Editing a nanobody against a Neisseria CdiI immunity protein

The target is a CdiI immunity protein domain-containing protein from Neisseria, possibly just one domain of it: MKKDFIVYGQEQRDIVAGGISAVAAVLLEGSEESKRSLLFCLDYYLDPYYGCLHPDSDGIFILLQQCFLTEPSSEVRADIMQLLSDYCDCPLDVLRRYLPDVPKEWREDVLRLLAEP

The binder is a nanobody, which starts as: QVQLVESGGGVVQPGRSLRLSCAASGFIFLTLQDGWYRQAPGKQRELVASIFVALGRTNYADSVKGRFTISRDNSKNTMYLQMNSLKPEDTAVYYCATEGLGSTRLTDYWGQGTQVTVSS

The two are predicted to dock like this:
Amino acid sequence: MKKDFIVYGQEQRDIVAGGISAVAAVLLEGSEESKRSLLFCLDYYLDPYYGCLHPDSDGIFILLQQCFLTEPSSEVRADIMQLLSDYCDCPLDVLRRYLPDVPKEWREDVLRLLAEP
Amino acid sequence: QVQLVESGGGVVQPGRSLRLSCAASGFIFLTLQDGWYRQAPGKQRELVASIFVALGRTNYADSVKGRFTISRDNSKNTMYLQMNSLKPEDTAVYYCATEGLGSTRLTDYWGQGTQVTVSS
């Protein structure tokens, strides 16, 4: 399998600075490349280690769960799952409520995520 | 700030139709689920219909399946309930509700209600 190099720059940082509605516009309507670059940028802003935790982070985790349910790209879904697994210690209420809507190939991964303390 | 307003209620004879509308004012930047609820005199509020907005998946109470249809017009930020073949037991105050992100927290927003009366 071929691995893509994902890069981000000032464009992605500006989108994140624009708040959750700007992030949502890209994650719901953007190209696969735009989504992946933004998700890579979010890795910095959702990690509390860097001291730059986004003020909308709780809402972004809700958004990520909904995007996971609708996303056609396996690569983008994997990027979303990585962020949720790495940083979300909140209830995953959207994925829990809509578990029957999770694509079959992802159900084991989502179930493992929902079982984590 | 966010306000839902129902319209389209009234008094109709059994077998007739009504279309309820619910318009949102204020800002909800992501809508997760829309719903219609009803409360008949002396009864608890019950879910009538819901839609998971992102996937368009609908659910209906057994008592209204095949007669009622929930829908949404995203361009107008308005949800609808088409009620066909109305029965006297459909008499109730109907409420629209939305679960969404108007800020950083998932919040439930409710309308004030519209009366539907089905009588012969």

Residues are numbered sequentially along each chain, not by an antibody scheme. Every structure and outcome here is a computer prediction rather than a laboratory measurement.

The site is mostly helical. The target offers hydrophobic side chains such as Ile20, Ile62 and Leu63, a loop carrying Pro55 and Asp56, and a helical stretch with Arg97, Tyr98 and Asp101. All three of the nanobody's binding loops reach it. CDR1 spans from target Ile20 to Tyr98, CDR2 forms a salt bridge from its Arg57 to target Asp101, and CDR3 covers target Ile62 while pairing its Glu99 with target Arg97. Each trial edits the running best, initially the starting design, and is judged against it.

Consider Thr104Asn, in CDR3. Does it raise, lower or preserve predicted binding? It raises it. Threonine rests against target Asp56 and makes a backbone-to-backbone hydrogen bond with Gly59. Asparagine hydrogen bonds to the target backbone at Pro55, Asp58 and Gly59, and lies against Asp56 and Asp58. Its amide can both donate and accept hydrogen bonds, which probably suits this junction of loop and helix. The edit joins the running best.

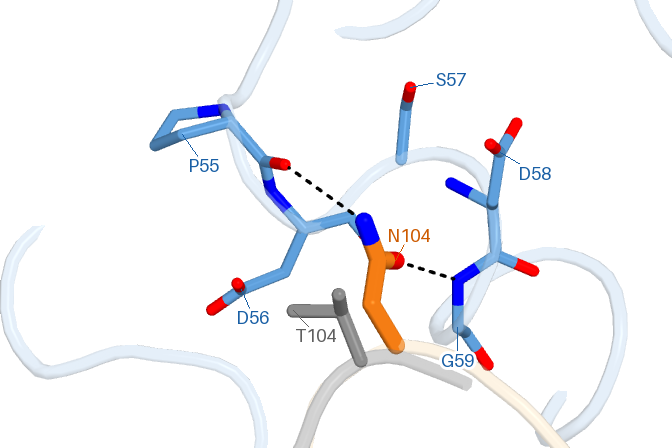
Thr104Asn beside target Pro55 to Gly59, with the old side chain in gray, the new one in orange and target residues in blue. In every panel, a dashed line is a polar contact in that particular model; the text counts only contacts that most of the models share.

What is the verdict on Ser103Thr, next door? Neutral, in the prediction. Both side chains only graze target Ile20, Asp56 and Gly59, so the added methyl group seems to find little to do. Serine stays.

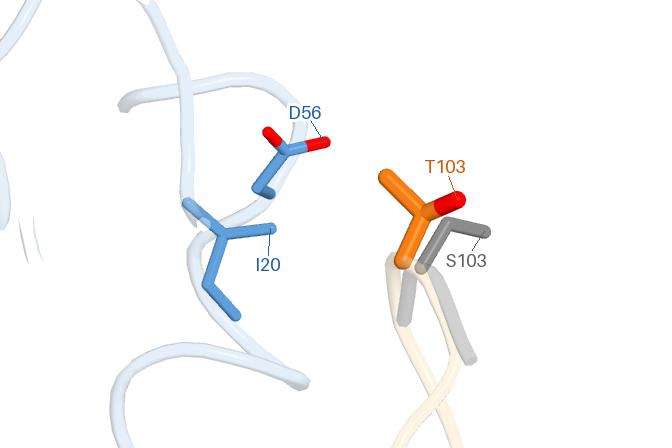
Ser103Thr with target Ile20 and Asp56.

At a best estimate, does Phe29Trp in CDR1 strengthen, weaken or preserve binding? It is predicted to weaken it. In the running best, phenylalanine sits against target Ile20 and Ala24, whereas tryptophan meets Ser21 instead. The larger ring may not fit that small hydrophobic patch, and the edit is dropped.

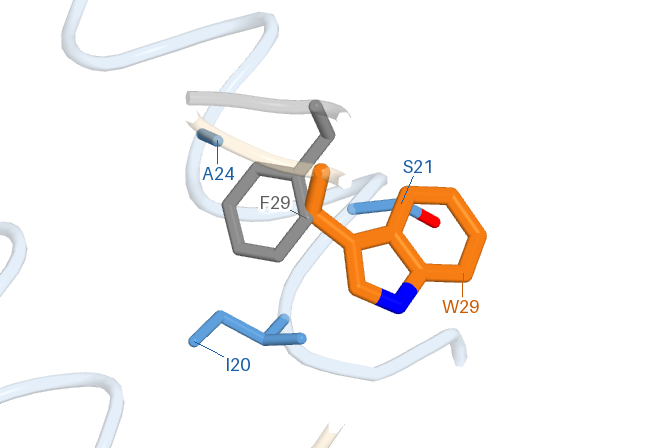
Phe29Trp with target Ile20, Ser21 and Ala24.

Would Leu30Gln + Thr31Leu + Phe52Trp help or hurt the modelled interaction? Hurt. In CDR1, Gln30 gives up leucine's hold on target Leu63 and Gln66, although Leu31 now leans on target Leu28 and Gln66. In CDR2, Trp52 keeps target Leu69 and Tyr98 but loses Asp101. Removing the leucine is a plausible cost, but the edits cannot be separated here. None is kept.

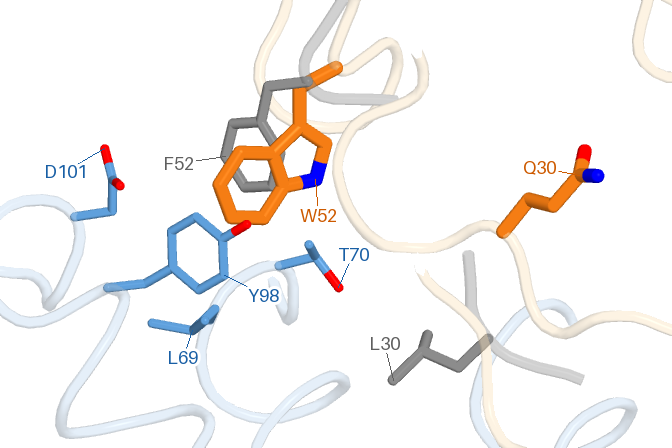
Phe52Trp and Leu30Gln with target Leu69, Thr70, Tyr98 and Asp101, the old binder overlaid on the new pose.

Take Asn104Tyr. Does predicted binding rise, fall or hold? It falls sharply. The nanobody can no longer be placed reliably, so there are no new contacts to read. A bulky ring probably cannot reproduce asparagine's hydrogen bonds to the target backbone around Pro55 and Asp58. Asparagine stays.

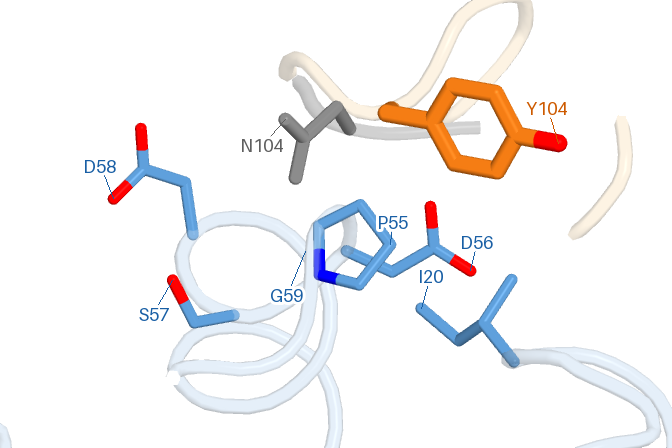
Asn104Tyr with target Ile20 and Pro55 to Gly59.

The verdict on Gln33Ile + Ala54Gln + Arg105Val, one edit in each loop? Strongly detrimental, as computed, and the binding position becomes uncertain. Binder Gln33 hydrogen bonds to target Tyr98, which an isoleucine side chain cannot do. Binder Ala54 only brushes target Gln66 and Thr70, as binder Arg105 does target Ile62. Any of the edits could be responsible, and all are discarded.

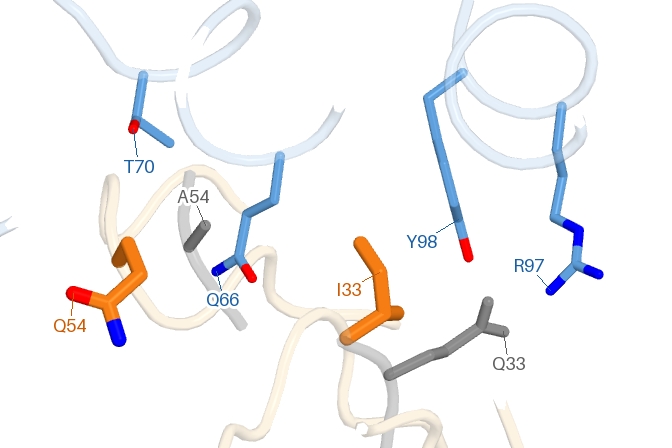
Gln33Ile and Ala54Gln with target Gln66, Thr70, Arg97 and Tyr98.

Is Ala54Gly alone expected to strengthen, weaken or preserve binding? Weaken, by this estimate, and no dependable arrangement emerges. Alanine's faint contact with target Gln66 and Thr70 hardly explains that. Glycine may make CDR2 too flexible to hold its shape. Alanine remains.

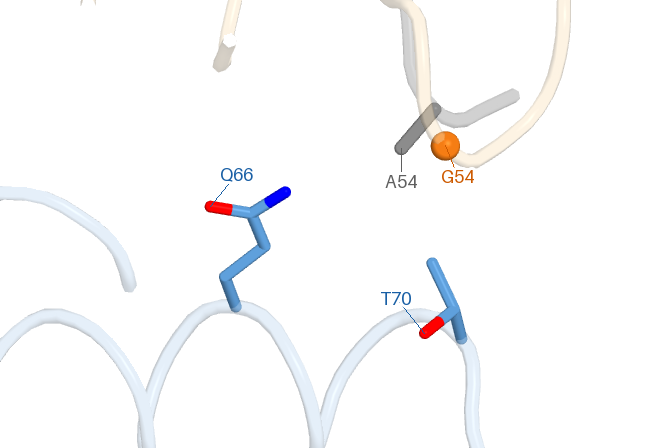
Ala54Gly with target Gln66 and Thr70.

Would Asn104Asp help or hurt? It is predicted to hurt. Of asparagine's contacts, only the backbone hydrogen bond to target Gly59 survives. Aspartate has nearly the same shape, but its side chain cannot donate hydrogen bonds, and its charge is probably unwelcome beside target Asp56 and Asp58. The edit is dropped.

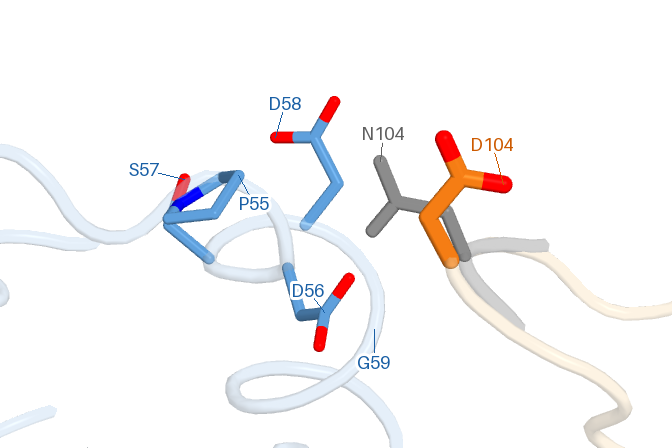
Asn104Asp with target Pro55 to Gly59.

Consider Leu30Ser. Does it raise, lower or preserve modelled binding? It lowers it. Serine trades leucine's packing against target Leu63 and Gln66 for a hydrogen bond to Gln66. Elsewhere, binder Gln33 and Asn104 lose their bonds to target Tyr98 and Pro55, respectively. The new polar contact apparently cannot replace the hydrophobic bulk, so leucine stays.

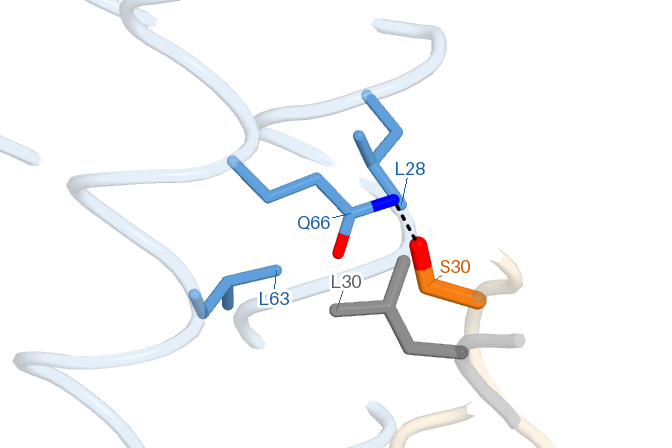
Leu30Ser with target Leu28, Leu63 and Gln66.

And the verdict on Phe29Val? Strongly beneficial, by prediction. Valine keeps target Ile20 and lets go of Ala24, while other CDR1 residues gain: Phe27 reaches target Ser21, Leu30 meets target Leu28, and Gln33 hydrogen bonds to target Arg97. Given the result with tryptophan, a smaller side chain seems to let the loop settle against the target. Val29 enters the running best.

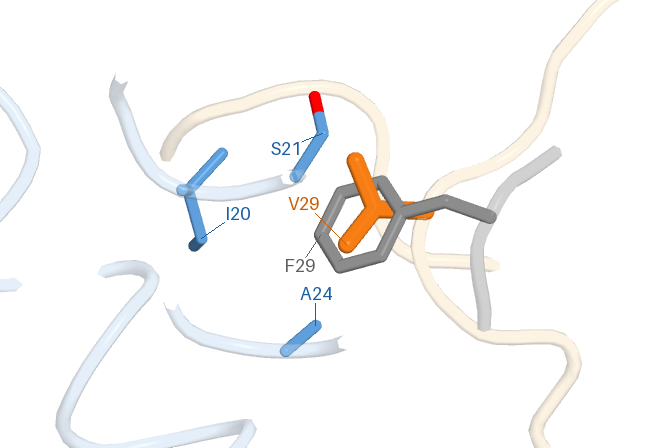
Phe29Val with target Ile20, Ser21 and Ala24.

What is the best estimate for Leu106Asp in CDR3: stronger, weaker or unchanged binding? Much weaker, as predicted, with no trustworthy placement of the nanobody. Leucine lies against target Ile62, and a carboxylate there would probably shed water without gaining a polar partner. Leucine is retained.

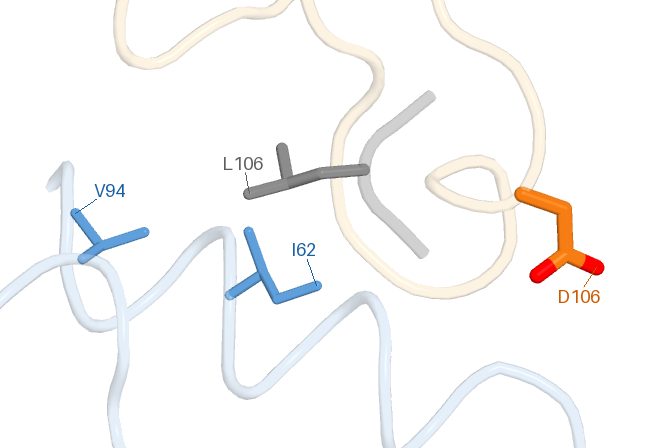
Leu106Asp with target Ile62 and Val94, the variant overlaid on the earlier design's pose.

Would Asn104Leu help or hurt the computed interaction? Hurt. Leucine is close to asparagine in size, yet keeps only the backbone bond to target Gly59, losing Pro55, Asp56 and Asp58. This suggests that the amide matters more than filling the space. The running best is unchanged.

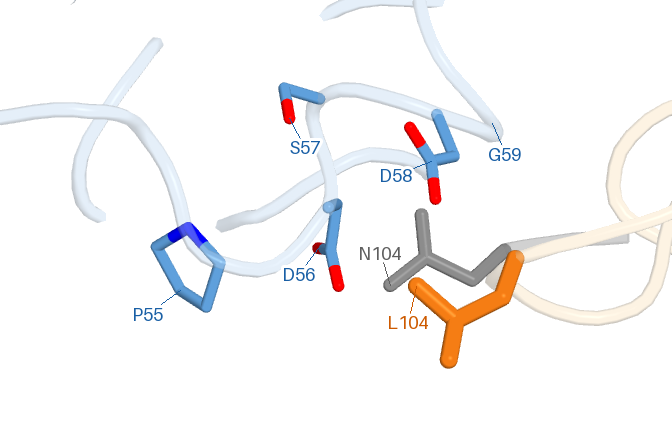
Asn104Leu with target Pro55 to Gly59.

Take Thr31Gln + Leu55Gln + Leu101Asn. Does predicted binding rise, fall or hold? It falls steeply, and the geometry of the complex is left in doubt. Binder Thr31 only skims target Gln66, but binder Leu55 rests on target Thr70 and Asp101, and binder Leu101 on target Ile20, Gly59 and Ile62. Making both leucines polar probably costs packing, though no single edit can be blamed. The set is dropped.

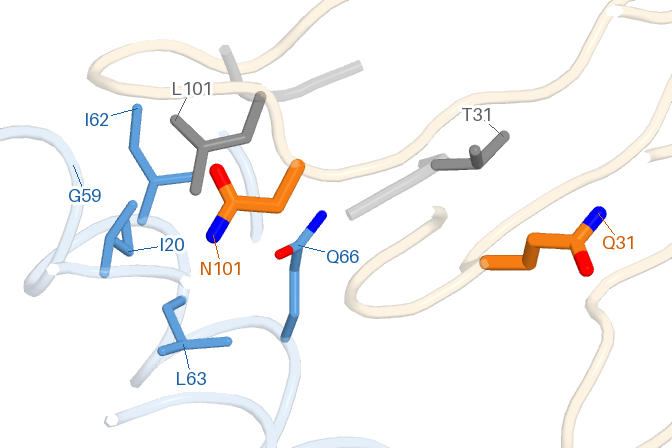
Leu101Asn and Thr31Gln with target Ile20, Gly59, Ile62, Leu63 and Gln66.

What is the verdict on Leu101Phe? Strongly detrimental in the prediction, which finds no convincing way to seat the binder. Phenylalanine is still hydrophobic, so the likely trouble is shape: a broad, rigid ring may not fit where leucine nestles among target Ile20, Gly59 and Ile62. Leucine stays.

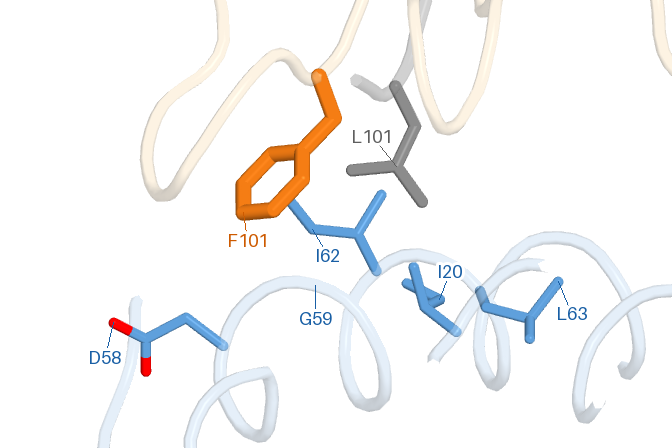
Leu101Phe with target Ile20, Asp58, Gly59, Ile62 and Leu63.

Should we expect Gln33Lys + Leu55Asn + Asn104Tyr to strengthen, weaken or preserve binding? Weaken it greatly, by this estimate, with no reliable bound structure. Lysine puts a positive charge where glutamine bonds to target Arg97 and Tyr98, and Asn55 replaces the leucine lying on target Thr70 and Asp101. Asn104Tyr is already very damaging alone, so this trial says little about the other edits. None is carried forward.

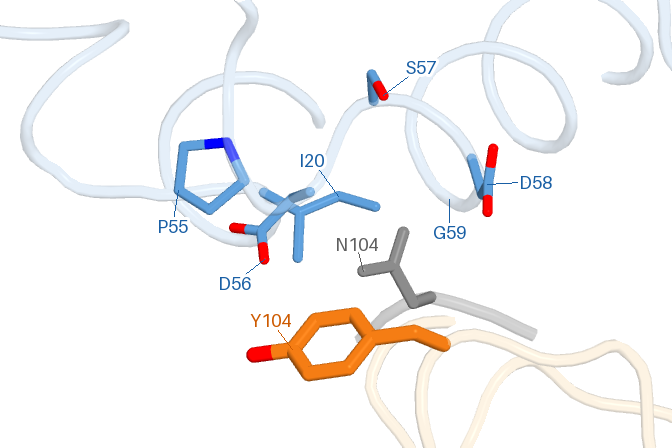
Asn104Tyr, from the combined edit, with target Ile20 and Pro55 to Gly59.

Would Leu55Trp help or hurt? The prediction says hurt. Tryptophan keeps target Asp101 and swaps Thr70 for Leu69 and Tyr98. Meanwhile CDR1 loosens: Leu30 loses target Leu63, Leu32 loses target Tyr98, and Gln33 loses its bond to target Arg97. The large ring may gain its contacts at its neighbors' expense, and it is not kept.

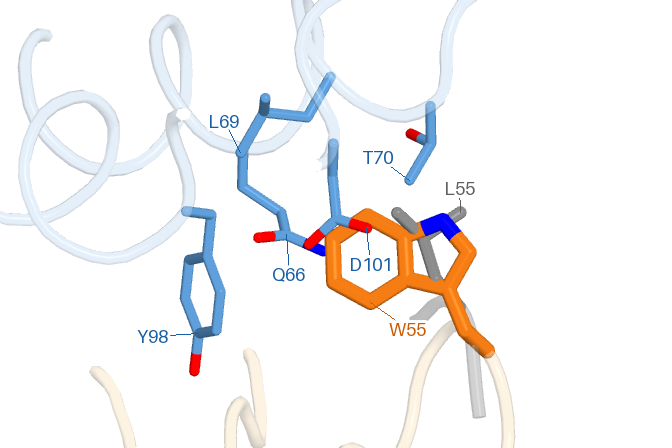
Leu55Trp with target Gln66, Leu69, Thr70, Tyr98 and Asp101.

Consider Phe52Val + Gly100Val + Thr107Glu. Does it raise, lower or preserve predicted binding? It raises it. Val52 keeps target Tyr98 but loses Leu69, and CDR3 positions 100 and 107 have no lasting target contact before or after. Binder Leu101 gains target Leu63 and binder Asn104 packs against target Asp58 again, while CDR1 loses contact with target Ser21, Leu63 and Val94. CDR3 may sit more snugly, but the contacts do not show which edit helps. All three join the running best.

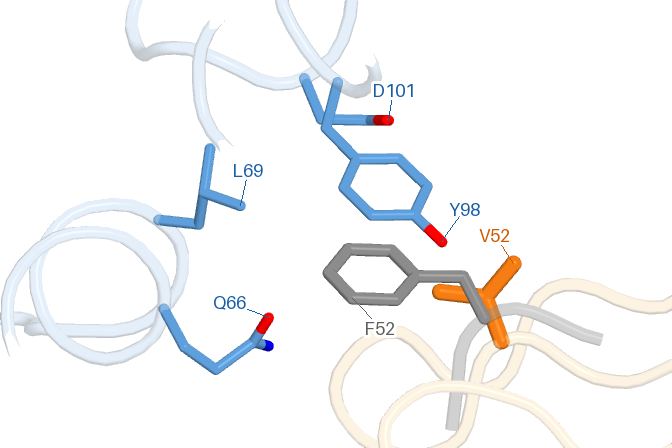
Phe52Val with target Gln66, Leu69, Tyr98 and Asp101.

The verdict on Phe27Tyr, in CDR1? Neutral, as modelled. Phenylalanine now only grazes target Ile20 and Ser21. Tyrosine adds a hydrogen bond to Ser21, and binder Leu30 regains target Leu63. A bond at the edge of an interface may be worth little more than one to water. Phenylalanine stays.

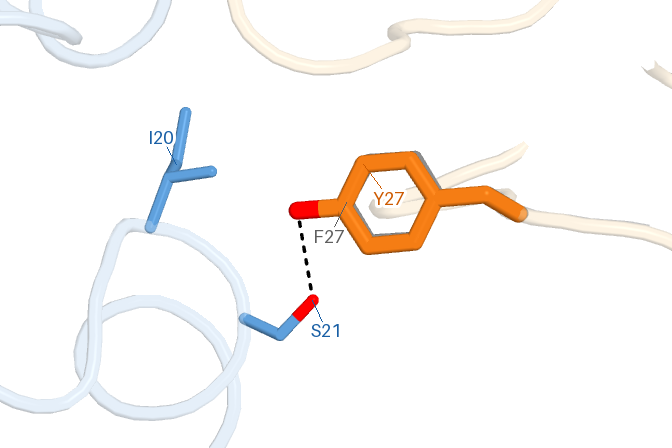
Phe27Tyr with target Ile20 and Ser21.

At a best estimate, does Leu101Asp strengthen, weaken or preserve binding? It is predicted to weaken it severely. Leucine touches target Ile62 and Leu63, whereas aspartate touches Gly59 and Ile62. Binder Asn104 also loses its bonds to target Pro55 and Asp58 and its contact with Asp56. A charge on this hydrophobic patch appears to unsettle the nearby part of CDR3, and the edit is dropped.

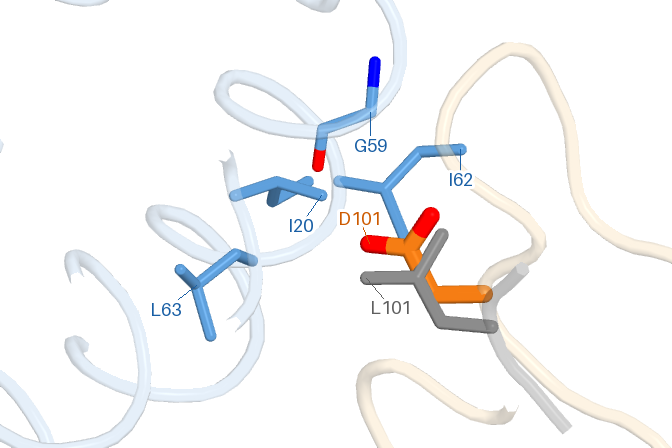
Leu101Asp with target Ile20, Gly59, Ile62 and Leu63.

The best design overall carries Phe29Val + Phe52Val + Gly100Val + Thr104Asn + Thr107Glu. It is predicted to be far better than the start, and its interface is modelled with confidence.

Its sequence is: QVQLVESGGGVVQPGRSLRLSCAASGFIVLTLQDGWYRQAPGKQRELVASIVVALGRTNYADSVKGRFTISRDNSKNTMYLQMNSLKPEDTAVYYCATEVLGSNRLEDYWGQGTQVTVSS

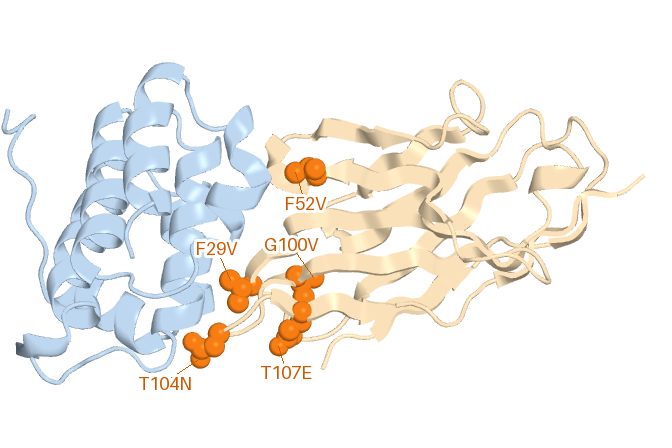
The final complex, with the target in pale blue, the binder in pale orange and side chains that differ from the start as orange spheres.

So what does this target want from a binder? In CDR3, the predictions favor asparagine at 104, bonding to the target backbone at Pro55, Asp58 and Gly59; threonine, aspartate, leucine and tyrosine all do worse. They also favor leucines at binder 101 and 106 over the hydrophobic patch around target Ile62.

In the other loops, they favor a compact valine at binder 29 against target Ile20, leucine at binder 30 against target Gln66, and leucine at binder 55 against target Asp101. Binder Gln33 and Val52 meet target Tyr98, although these positions change only alongside others. Salt bridges from binder Arg57 to target Asp101 and from binder Glu99 to target Arg97 appear in both the starting and final designs, but no trial tests them.

The predictions argue against negative charge at binder 101, 104 or 106, large aromatic rings at 29, 55, 101 or 104, serine at 30 and glycine at 54. On the whole, they favor modestly sized hydrophobic side chains against the target's helices and a neutral amide where its backbone is within reach.